Client: My target is a soluble Rieske-type ferredoxin domain-containing protein from Trypanosoma: MVEKHMYDGWSYERLRQQRNRAHFLLEEPYRFITVLLHHGKLYAIDSPCYHGSGPLGEGQIVDLEDMDTVVTSGDGKLGSSRVPCLRCPWHSYLISIETGELVEVLSVEGTKTGRENQADNDVAEEMPSYPLQHRFGTCGGATHVSRKGVVQRTHQVSLDEATGILTIEVEDEEVMRRRPLPSDKVAGDIKNGALTMQIFDIKARGLE

My starting design is a 68-residue minibinder: MKKLILLLKGFPFELKGKLSKKQLFEAYMWLQMIVRAIENSSKNPSEDQEKIIKLAEKLIEKLKKKLR

Modelled complex:
């Protein structure tokens, strides 16, 4: 069973003006979700990173070229697959926005790991108001990656351009409990979300 | 939400302490993410949500000054 959460006043232009992303906090049940726009396609993923609850939703989108997975183009030609990832600002984990898989770069053919590329610079001109904005390189060219399993729950999302309605579809809590993912603890429980702000809580107590 | 309100009320004392620029930036990113999420998700924020936004925006402005 899927619950639909609908929001008025959205457009692809509005998403582009907000650095190709928008964050949402669903209330019943609580869930912290980020919607991403990348190469004309929408994605939805849990906002806090499964690992250390970092702000994954504010991460840079990095397009990896996975040489170990071959896809067929429209004319039957074979090519490498693109793996669009979010890079968490806190610990630099790469999370696939398509699947929620943890992605590790094992090697880069003919180039260094983490090679600079402008694959996600579609937000660069409209730099966010954040001070000390992280500048992440993009990975282009041939890479060999390891997919370490799904750690971050993804959700279905659509935008009806005619009405301006953005719809996020979240599976029922019972369905999610039968197939739990690590991000559920940080995105789907506000008490755990409050604990992921440890820097506020630990520093306040430590200075007393 | 009430636990988050309490944490945000206590944070101004942290701004007087010795937080690294990395820690200040981390707090800034989280506060921005929460504020934008509440604003996008509710046209009529609850009383607790309004309080979180007001506290977070005050903290965000203070963090901007310290990060310059």
């Amino acid at each position: 069973m899927v619950e639909k959460h609908m929001y008025d006043g959205w457009s692809y232009e509005r998403l582009r003006q907000q650095r190709n992303r928008a964050h949402f906090l669903l209330e019943e049940p609580y869930r912290f979700i980020t919607v991403l726009l990348h190469h004309g396609k929408l994605y939805a993923i849990d906002s806090p990173c499964y690992h250390g609850s970092g702000p994954l939703g504010e991460g840079q989108i990095v397009d990896l070229e996975d040489m170990d997975t071959v896809v067929t183009s429209g004319d039957g030609k074979l090519g490498s697959s693109r793996v669009p990832c979010l890079r968490c600002p806190w610990h630099s984990y790469l999370i696939s926005i398509e699947t929620g898989e943890l992605v590790e770069v094992l090697s880069v053919e003919g180039t260094k790991t983490g090679r600079e590329n402008q694959a996600d610079n579609d937000v660069a001109e409209e730099m966010p108001s954040y001070p000390l904005q992280h500048r992440f390189g993009t990975c282009g060219g041939a890479t060999h990656v390891s997919r370490k399993g799904v750690v971050q729950r993804t959700h279905q999302v659509s935008l009806d351009e005619a009405t301006g309605i953005l719809t996020i579809e979240v599976e029922d809590e019972e369905v999610m409990r039968r197939r739990p993912l690590p991000s559920d603890k940080v995105a789907g429980d506000i008490k755990n979300g409050a604990l992921t702000m440890q820097i506020f809580d630990i520093k306040a107590r430590g200075l007393e | 939400m009430k636990k988050l309100i309490l944490l945000l009320k206590g944070f101004p004392f942290e701004l007087k302490g010795k937080l690294s620029k990395k820690q200040l930036f981390e707090a800034y990113m989280w506060l921005q993410m929460i504020v934008r999420a509440i604003e996008n998700s509710s046209k009529n924020p609850s009383e607790d949500q309004e309080k979180i936004i007001k506290l977070a925006e005050k903290l965000i402005e203070k963090l901007k000054k310290k990060l310059r």

How does it sit?

Consultant: Mainly through the second of its three helices. Binder Met29, Trp30, Met33 and Ala37 cover a target surface that includes His23 to Leu25, Phe32, Pro55 and Pro89, while binder Asn40 and Ser41 hydrogen-bond to the target backbone. Every structure and outcome here is computed, with no experiment to confirm it.

Client: What does F11V do in the first helix?

Consultant: It ranks about the same, so it is not kept. The pose shifts, but valine lies against target Phe200 as phenylalanine does, suggesting that this contact needs no aromatic ring.

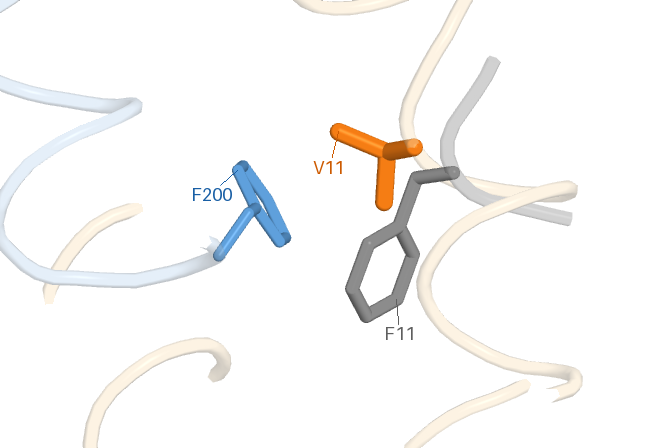
F11V beside target Phe200, with the old side chain gray, the new one orange and target residues blue. Here and below, any dashes link polar atoms that lie close in one sampled model; the description keeps to bonds found in a majority of the models.

Client: And L7V with M33G, in the first and second helices?

Consultant: The pair is predicted to impair binding severely, and no reliable pose emerges. Binder Leu7 has no steady contact, whereas Met33 nestles among target His23, Phe32, Ser47, Pro55, Gly57 and Glu58. Glycine removes that side chain and favors helices poorly, making it the likelier cause, though the trial doesn't separate the two.

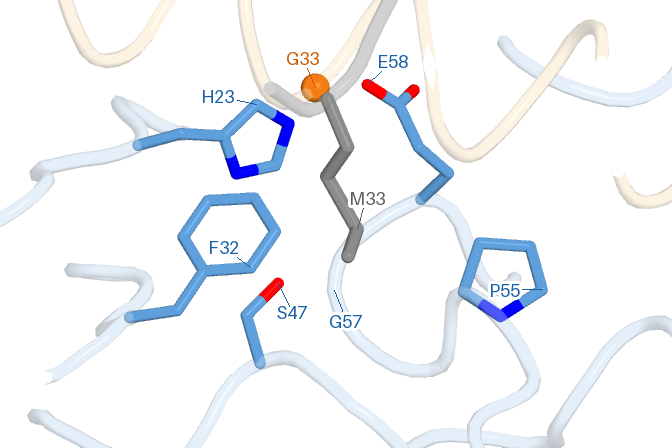
M33G among target His23, Phe32, Ser47, Pro55, Gly57 and Glu58.

Client: How about E14A with E50R, in the first and third helices?

Consultant: The modelled interaction is essentially unchanged. In a shifted pose, binder position 14 goes from grazing target Ala204 to grazing Ile202, and binder Leu67 reaches target Pro128. Position 50 stays off the target with either charge.

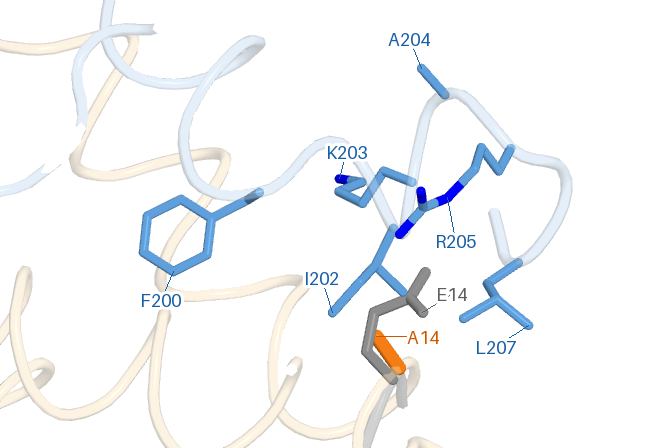
E14A near target Phe200, Ile202 and Ala204.

Client: What about E14S alone?

Consultant: It also ranks level with the start. Serine just brushes target Ile202, and binder Met33 loses target Gly57 as the pose moves. The glutamate seems to contribute little here.

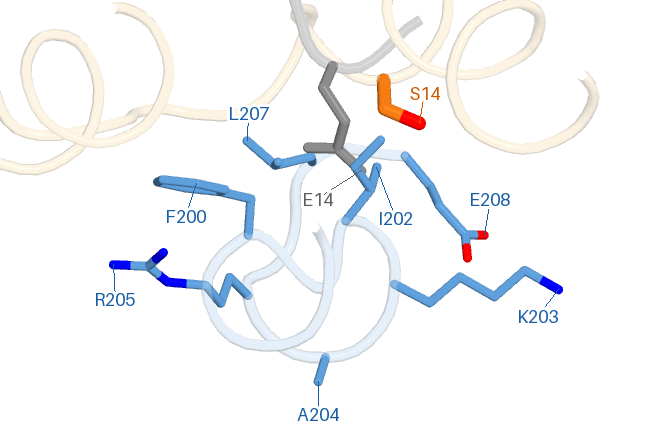
E14S near target Ile202 and Ala204.

Client: And L67M, at the end of the third helix?

Consultant: No real change is predicted. Neither hydrophobic side chain holds a steady target contact in this pose, so the starting design stays.

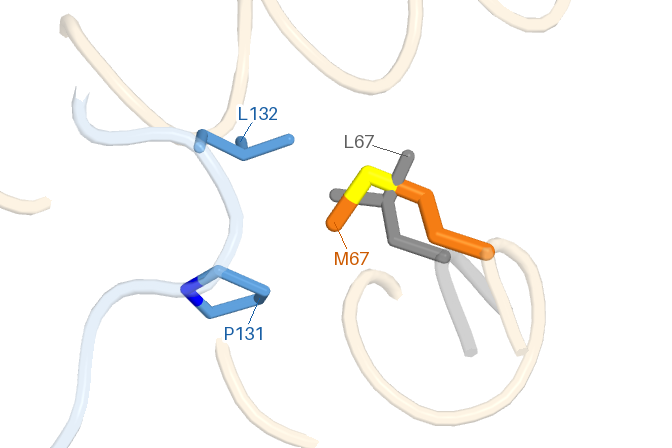
L67M with target Pro131 and Leu132.

Client: What happens with Q32R and R36I in the second helix?

Consultant: The modelled interaction gets stronger, and this becomes the working design. Binder Gln32 has no steady partner, while arginine forms a salt bridge with target Glu58, despite the like charge of target Arg19 nearby. Binder Arg36 only skims target His23, but isoleucine rests against its ring.

The pose shifts too: binder Tyr28 reaches target Pro128 and Ala37 makes a backbone hydrogen bond with target Leu25, while binder Trp30, Met33 and Ile34 lose target Phe32. The charge pair and the nonpolar packing could both help, so neither replacement gets sole credit.

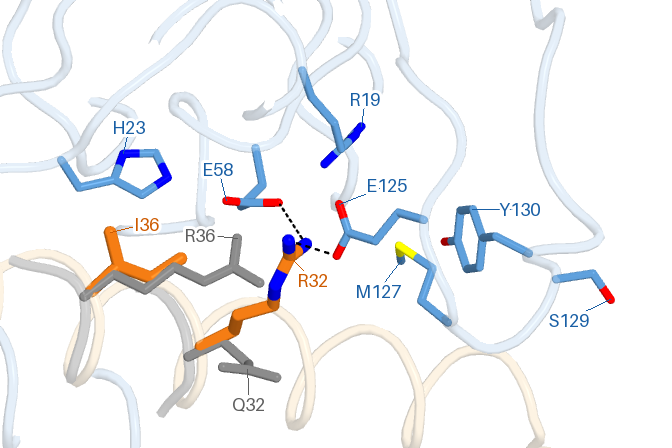
Q32R and R36I with target Arg19, His23 and Glu58.

Client: What about E26N on that helix?

Consultant: It is predicted to improve binding and joins the working design. Binder Glu26 lies against target Trp90 and by now pairs with target Arg205. Asparagine keeps the first contact and gives up the salt bridge. Binder Lys22 gains target Trp90, Tyr28 hydrogen-bonds to the backbone of target Glu126, and Trp30 regains target Phe32, although Ala37 loses its backbone bond. A shorter, neutral side chain may let the helix settle better beside the tryptophan.

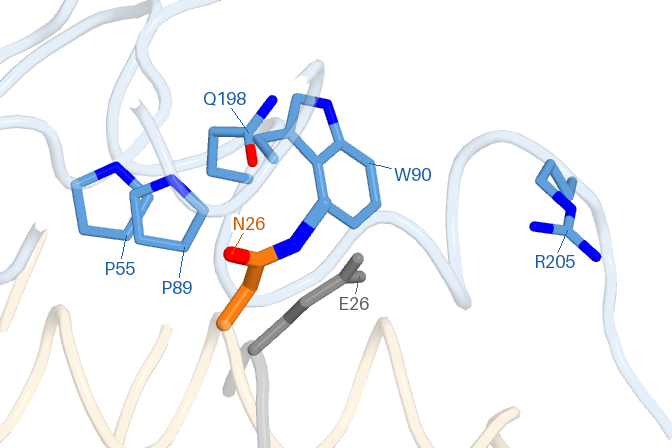
E26N near target Pro89, Trp90 and Arg205.

Client: And L7I in the first helix?

Consultant: The rank holds steady, so leucine stays. Binder position 7 now meets target Thr196 and Phe200, and these similarly sized hydrophobic side chains cover both. An added salt bridge between binder Arg32 and target Glu125 brings no evident benefit.

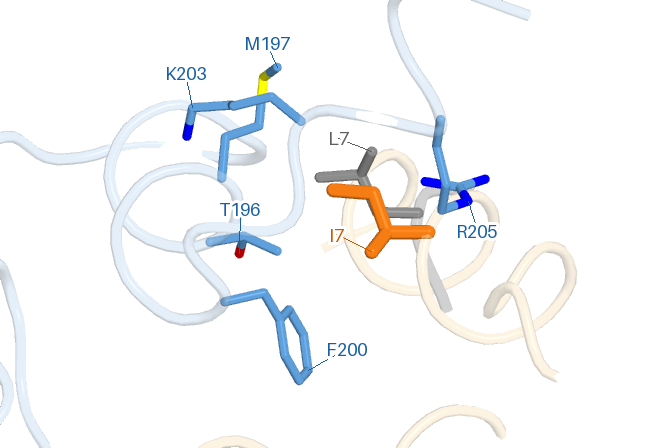
L7I beside target Thr196 and Phe200.

Client: What does A37W do in the second helix?

Consultant: It is predicted to destabilize the complex greatly, leaving no trustworthy pose. Binder Ala37 fits against target His23, Phe24, Leu25 and Phe32. There is probably room for a methyl group but not for tryptophan's double ring.

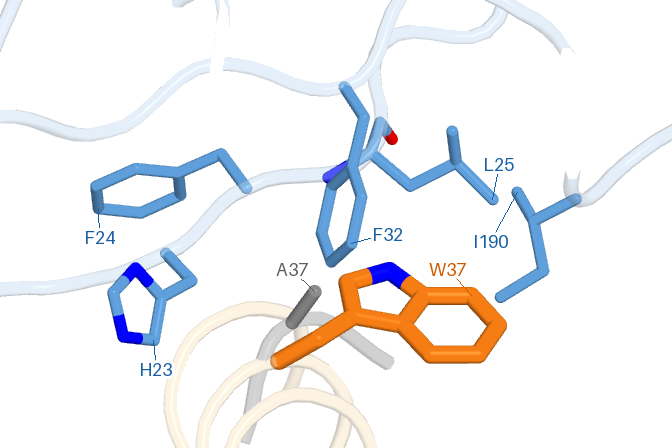
A37W among target His23, Phe24, Leu25 and Phe32.

Client: How does R32L fare?

Consultant: It ranks much the same, and arginine stays. In the working design, binder Arg32 pairs with target Glu126 while sitting close to Arg19. Leucine only grazes target Arg19 and Glu58, and binder Tyr28's hydrogen bond and Leu67's contact with target Pro128 disappear. Losing an attraction and a repulsion together may cancel out. Either way, the earlier gain doesn't seem to need arginine here.

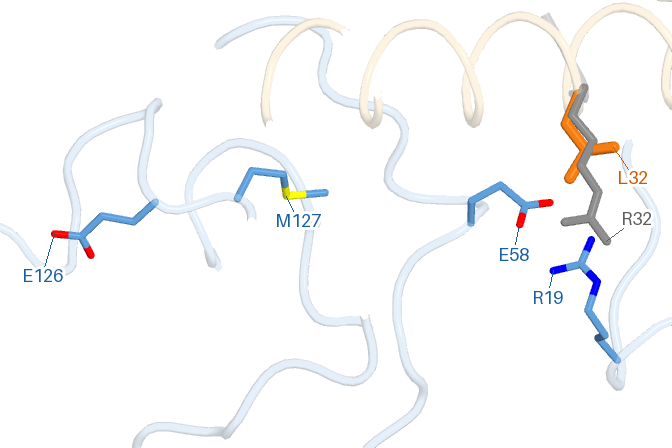
R32L near target Arg19, Glu58 and Glu126.

Client: And F25L with L31I, both in the second helix?

Consultant: Predicted binding hardly moves. Binder Phe25 covers target Met127, Pro128 and Tyr130, while leucine, in a shifted pose, meets Val123 and Tyr130. Position 31 has no steady contact either way. Binder Trp30 gains target Trp90 as Lys22 loses it, Met29 loses target Pro55, and Tyr28's hydrogen bond goes. The contacts rearrange with no net gain.

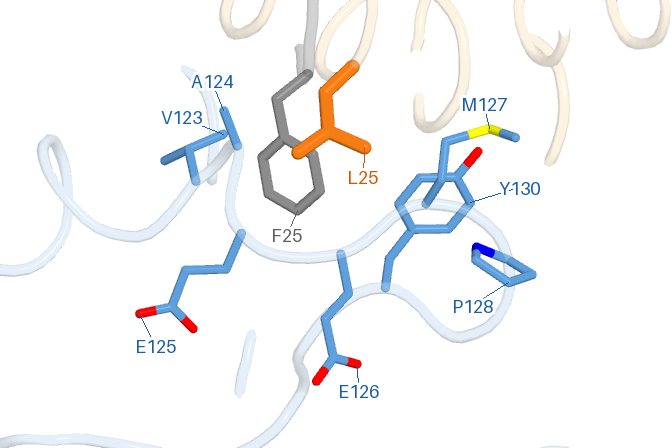
F25L near target Val123, Met127, Pro128 and Tyr130.

Client: What about L8Y in the first helix with M33K?

Consultant: That ranks far worse, with no dependable pose. Binder Leu8 only brushes target Phe200, whereas Met33 fills the site around target His23 and Pro55. Burying lysine's charge there is plausibly costly, even with target Glu58 nearby. Both trials that remove this methionine fare badly, but each includes another replacement, so its role remains an inference.

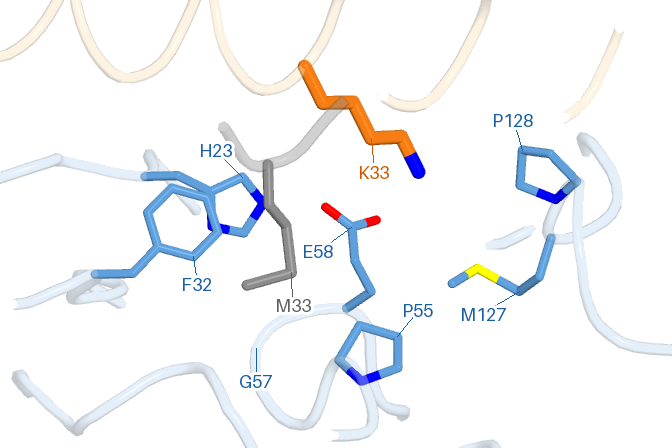
M33K among target His23, Phe32, Pro55, Gly57 and Glu58.

Client: What does F25I do by itself?

Consultant: It makes no appreciable difference to the rank. Isoleucine keeps target Met127 but loses Pro128 and Tyr130, and binder Tyr28 and Arg32 both let go of target Glu126. Those contacts appear dispensable.

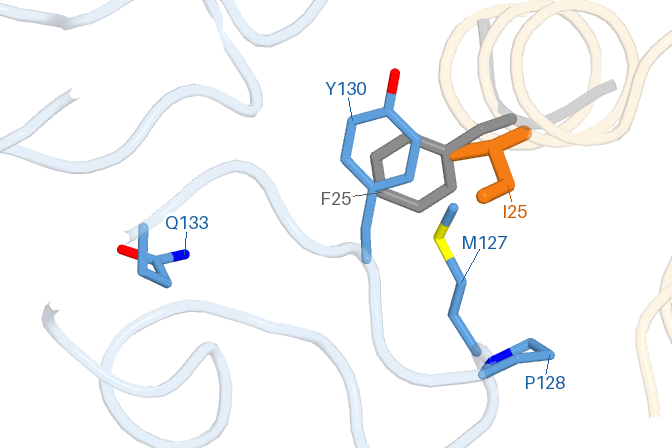
F25I near target Met127, Pro128 and Tyr130.

Client: And F25Y?

Consultant: The modelled interaction again stays level, so phenylalanine remains. Tyrosine retains only target Tyr130. Among other exchanges, binder Glu14 gains a salt bridge with target Lys203 while Met29 loses target Met127. Position 25 seems to accept aromatic and aliphatic side chains alike.

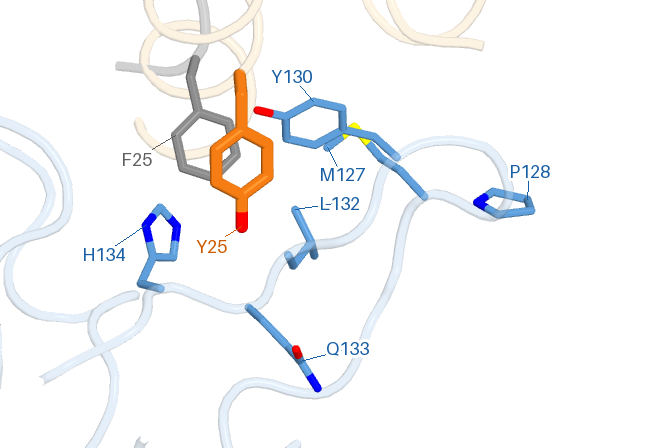
F25Y near target Met127, Pro128 and Tyr130.

Client: How about Y28N, a turn along the helix?

Consultant: The modelled interaction gets weaker, so tyrosine stays. Binder Tyr28 lies against target Met127 and Pro128 and bonds to the Glu126 backbone, while asparagine keeps only Met127. Binder Lys22, Met29 and Trp30 also lose contacts, though Ala37 recovers its backbone bond. Other trials shed the Glu126 bond without penalty, so the missing ring is the likelier explanation.

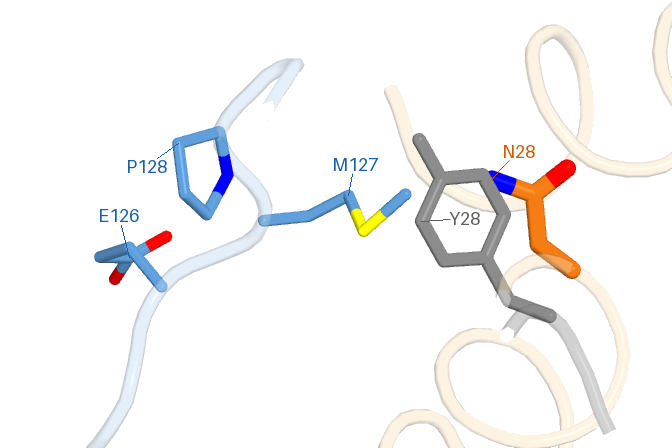
Y28N beside target Glu126, Met127 and Pro128.

Client: What happens with L7E and A27V, in the first and second helices?

Consultant: The pair ranks alongside the working design and is not kept. Binder position 7 trades packing on target Thr196 and Phe200 for a faint touch on Gln198, and position 27 loses its slight contact with target Ile199. As the pose shifts, binder Phe11 leaves target Phe200, while Gln23 and Asn26 gain contacts at target Pro89 and Trp90. These may offset the lost hydrophobic packing.

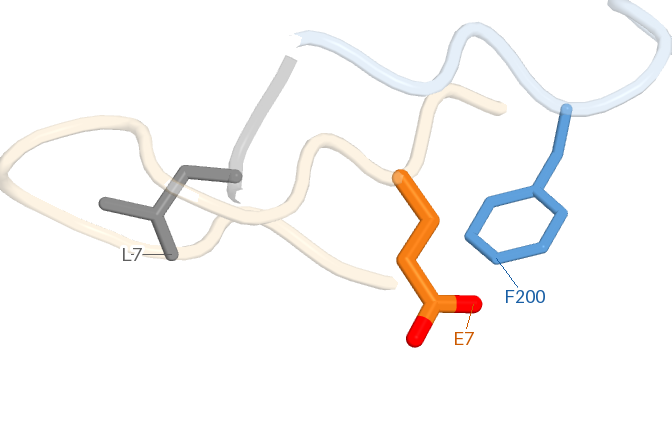
L7E near target Phe200, with the old binder laid onto the new pose.

Client: And S42Y, in the loop after the second helix?

Consultant: It is predicted to stabilize the complex and is carried forward. Binder Ser42 has no steady contact, but tyrosine hydrogen-bonds to the backbone of target Leu25 and both packs against and hydrogen-bonds to Glu27. Binder Met1 gains target Leu25 and Trp30 gains target Ile190, while Tyr28's hydrogen bond and some packing by Trp30 and Met33 are lost. The larger side chain probably extends the interface to a strand edge that serine cannot engage.

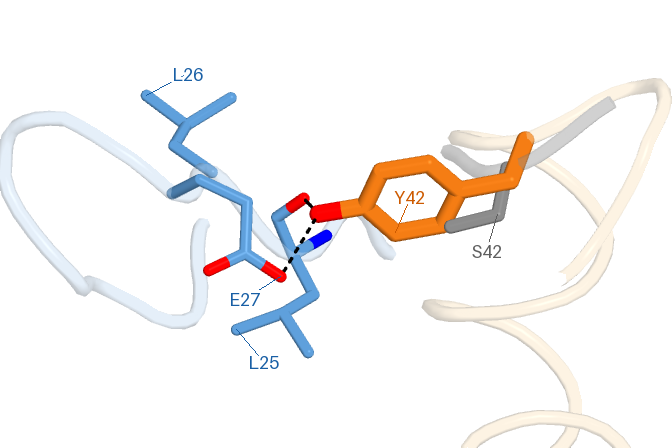
S42Y beside target Leu25, Leu26 and Glu27.

Client: Which design is best overall?

Consultant: The one carrying E26N, Q32R, R36I and S42Y, which ranks far better than the start and has a confidently predicted interface: MKKLILLLKGFPFELKGKLSKKQLFNAYMWLRMIVIAIENSYKNPSEDQEKIIKLAEKLIEKLKKKLR

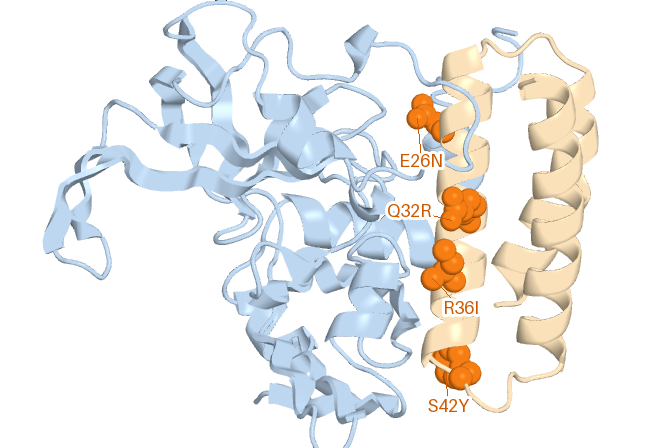
The final complex, with the target pale blue, the binder pale orange and side chains that differ from the start as orange spheres.

Client: So what does this target want from a binder?

Consultant: The predictions favor a helix with a hydrophobic face. Binder Met29, Trp30 and Met33 surround target Pro55, and a small Ala37 fits against the strand from target His23 to Leu25. Binder Asn40, Ser41 and Tyr42 hydrogen-bond along that strand's backbone. Of these, positions 29, 30, 40 and 41 are never varied, so their case rests on contacts alone.

The predictions also favor neutral asparagine over glutamate at binder position 26 beside target Trp90, tyrosine at 28 against target Met127, and tyrosine at 42 reaching target Glu27. Isoleucine at 36 suits target His23, though it is only tried together with Q32R. Binder positions 7, 11, 14, 25 and 32 look more forgiving. Avoid great bulk at 37, a small polar residue at 28 and, probably, glycine or a buried charge at 33.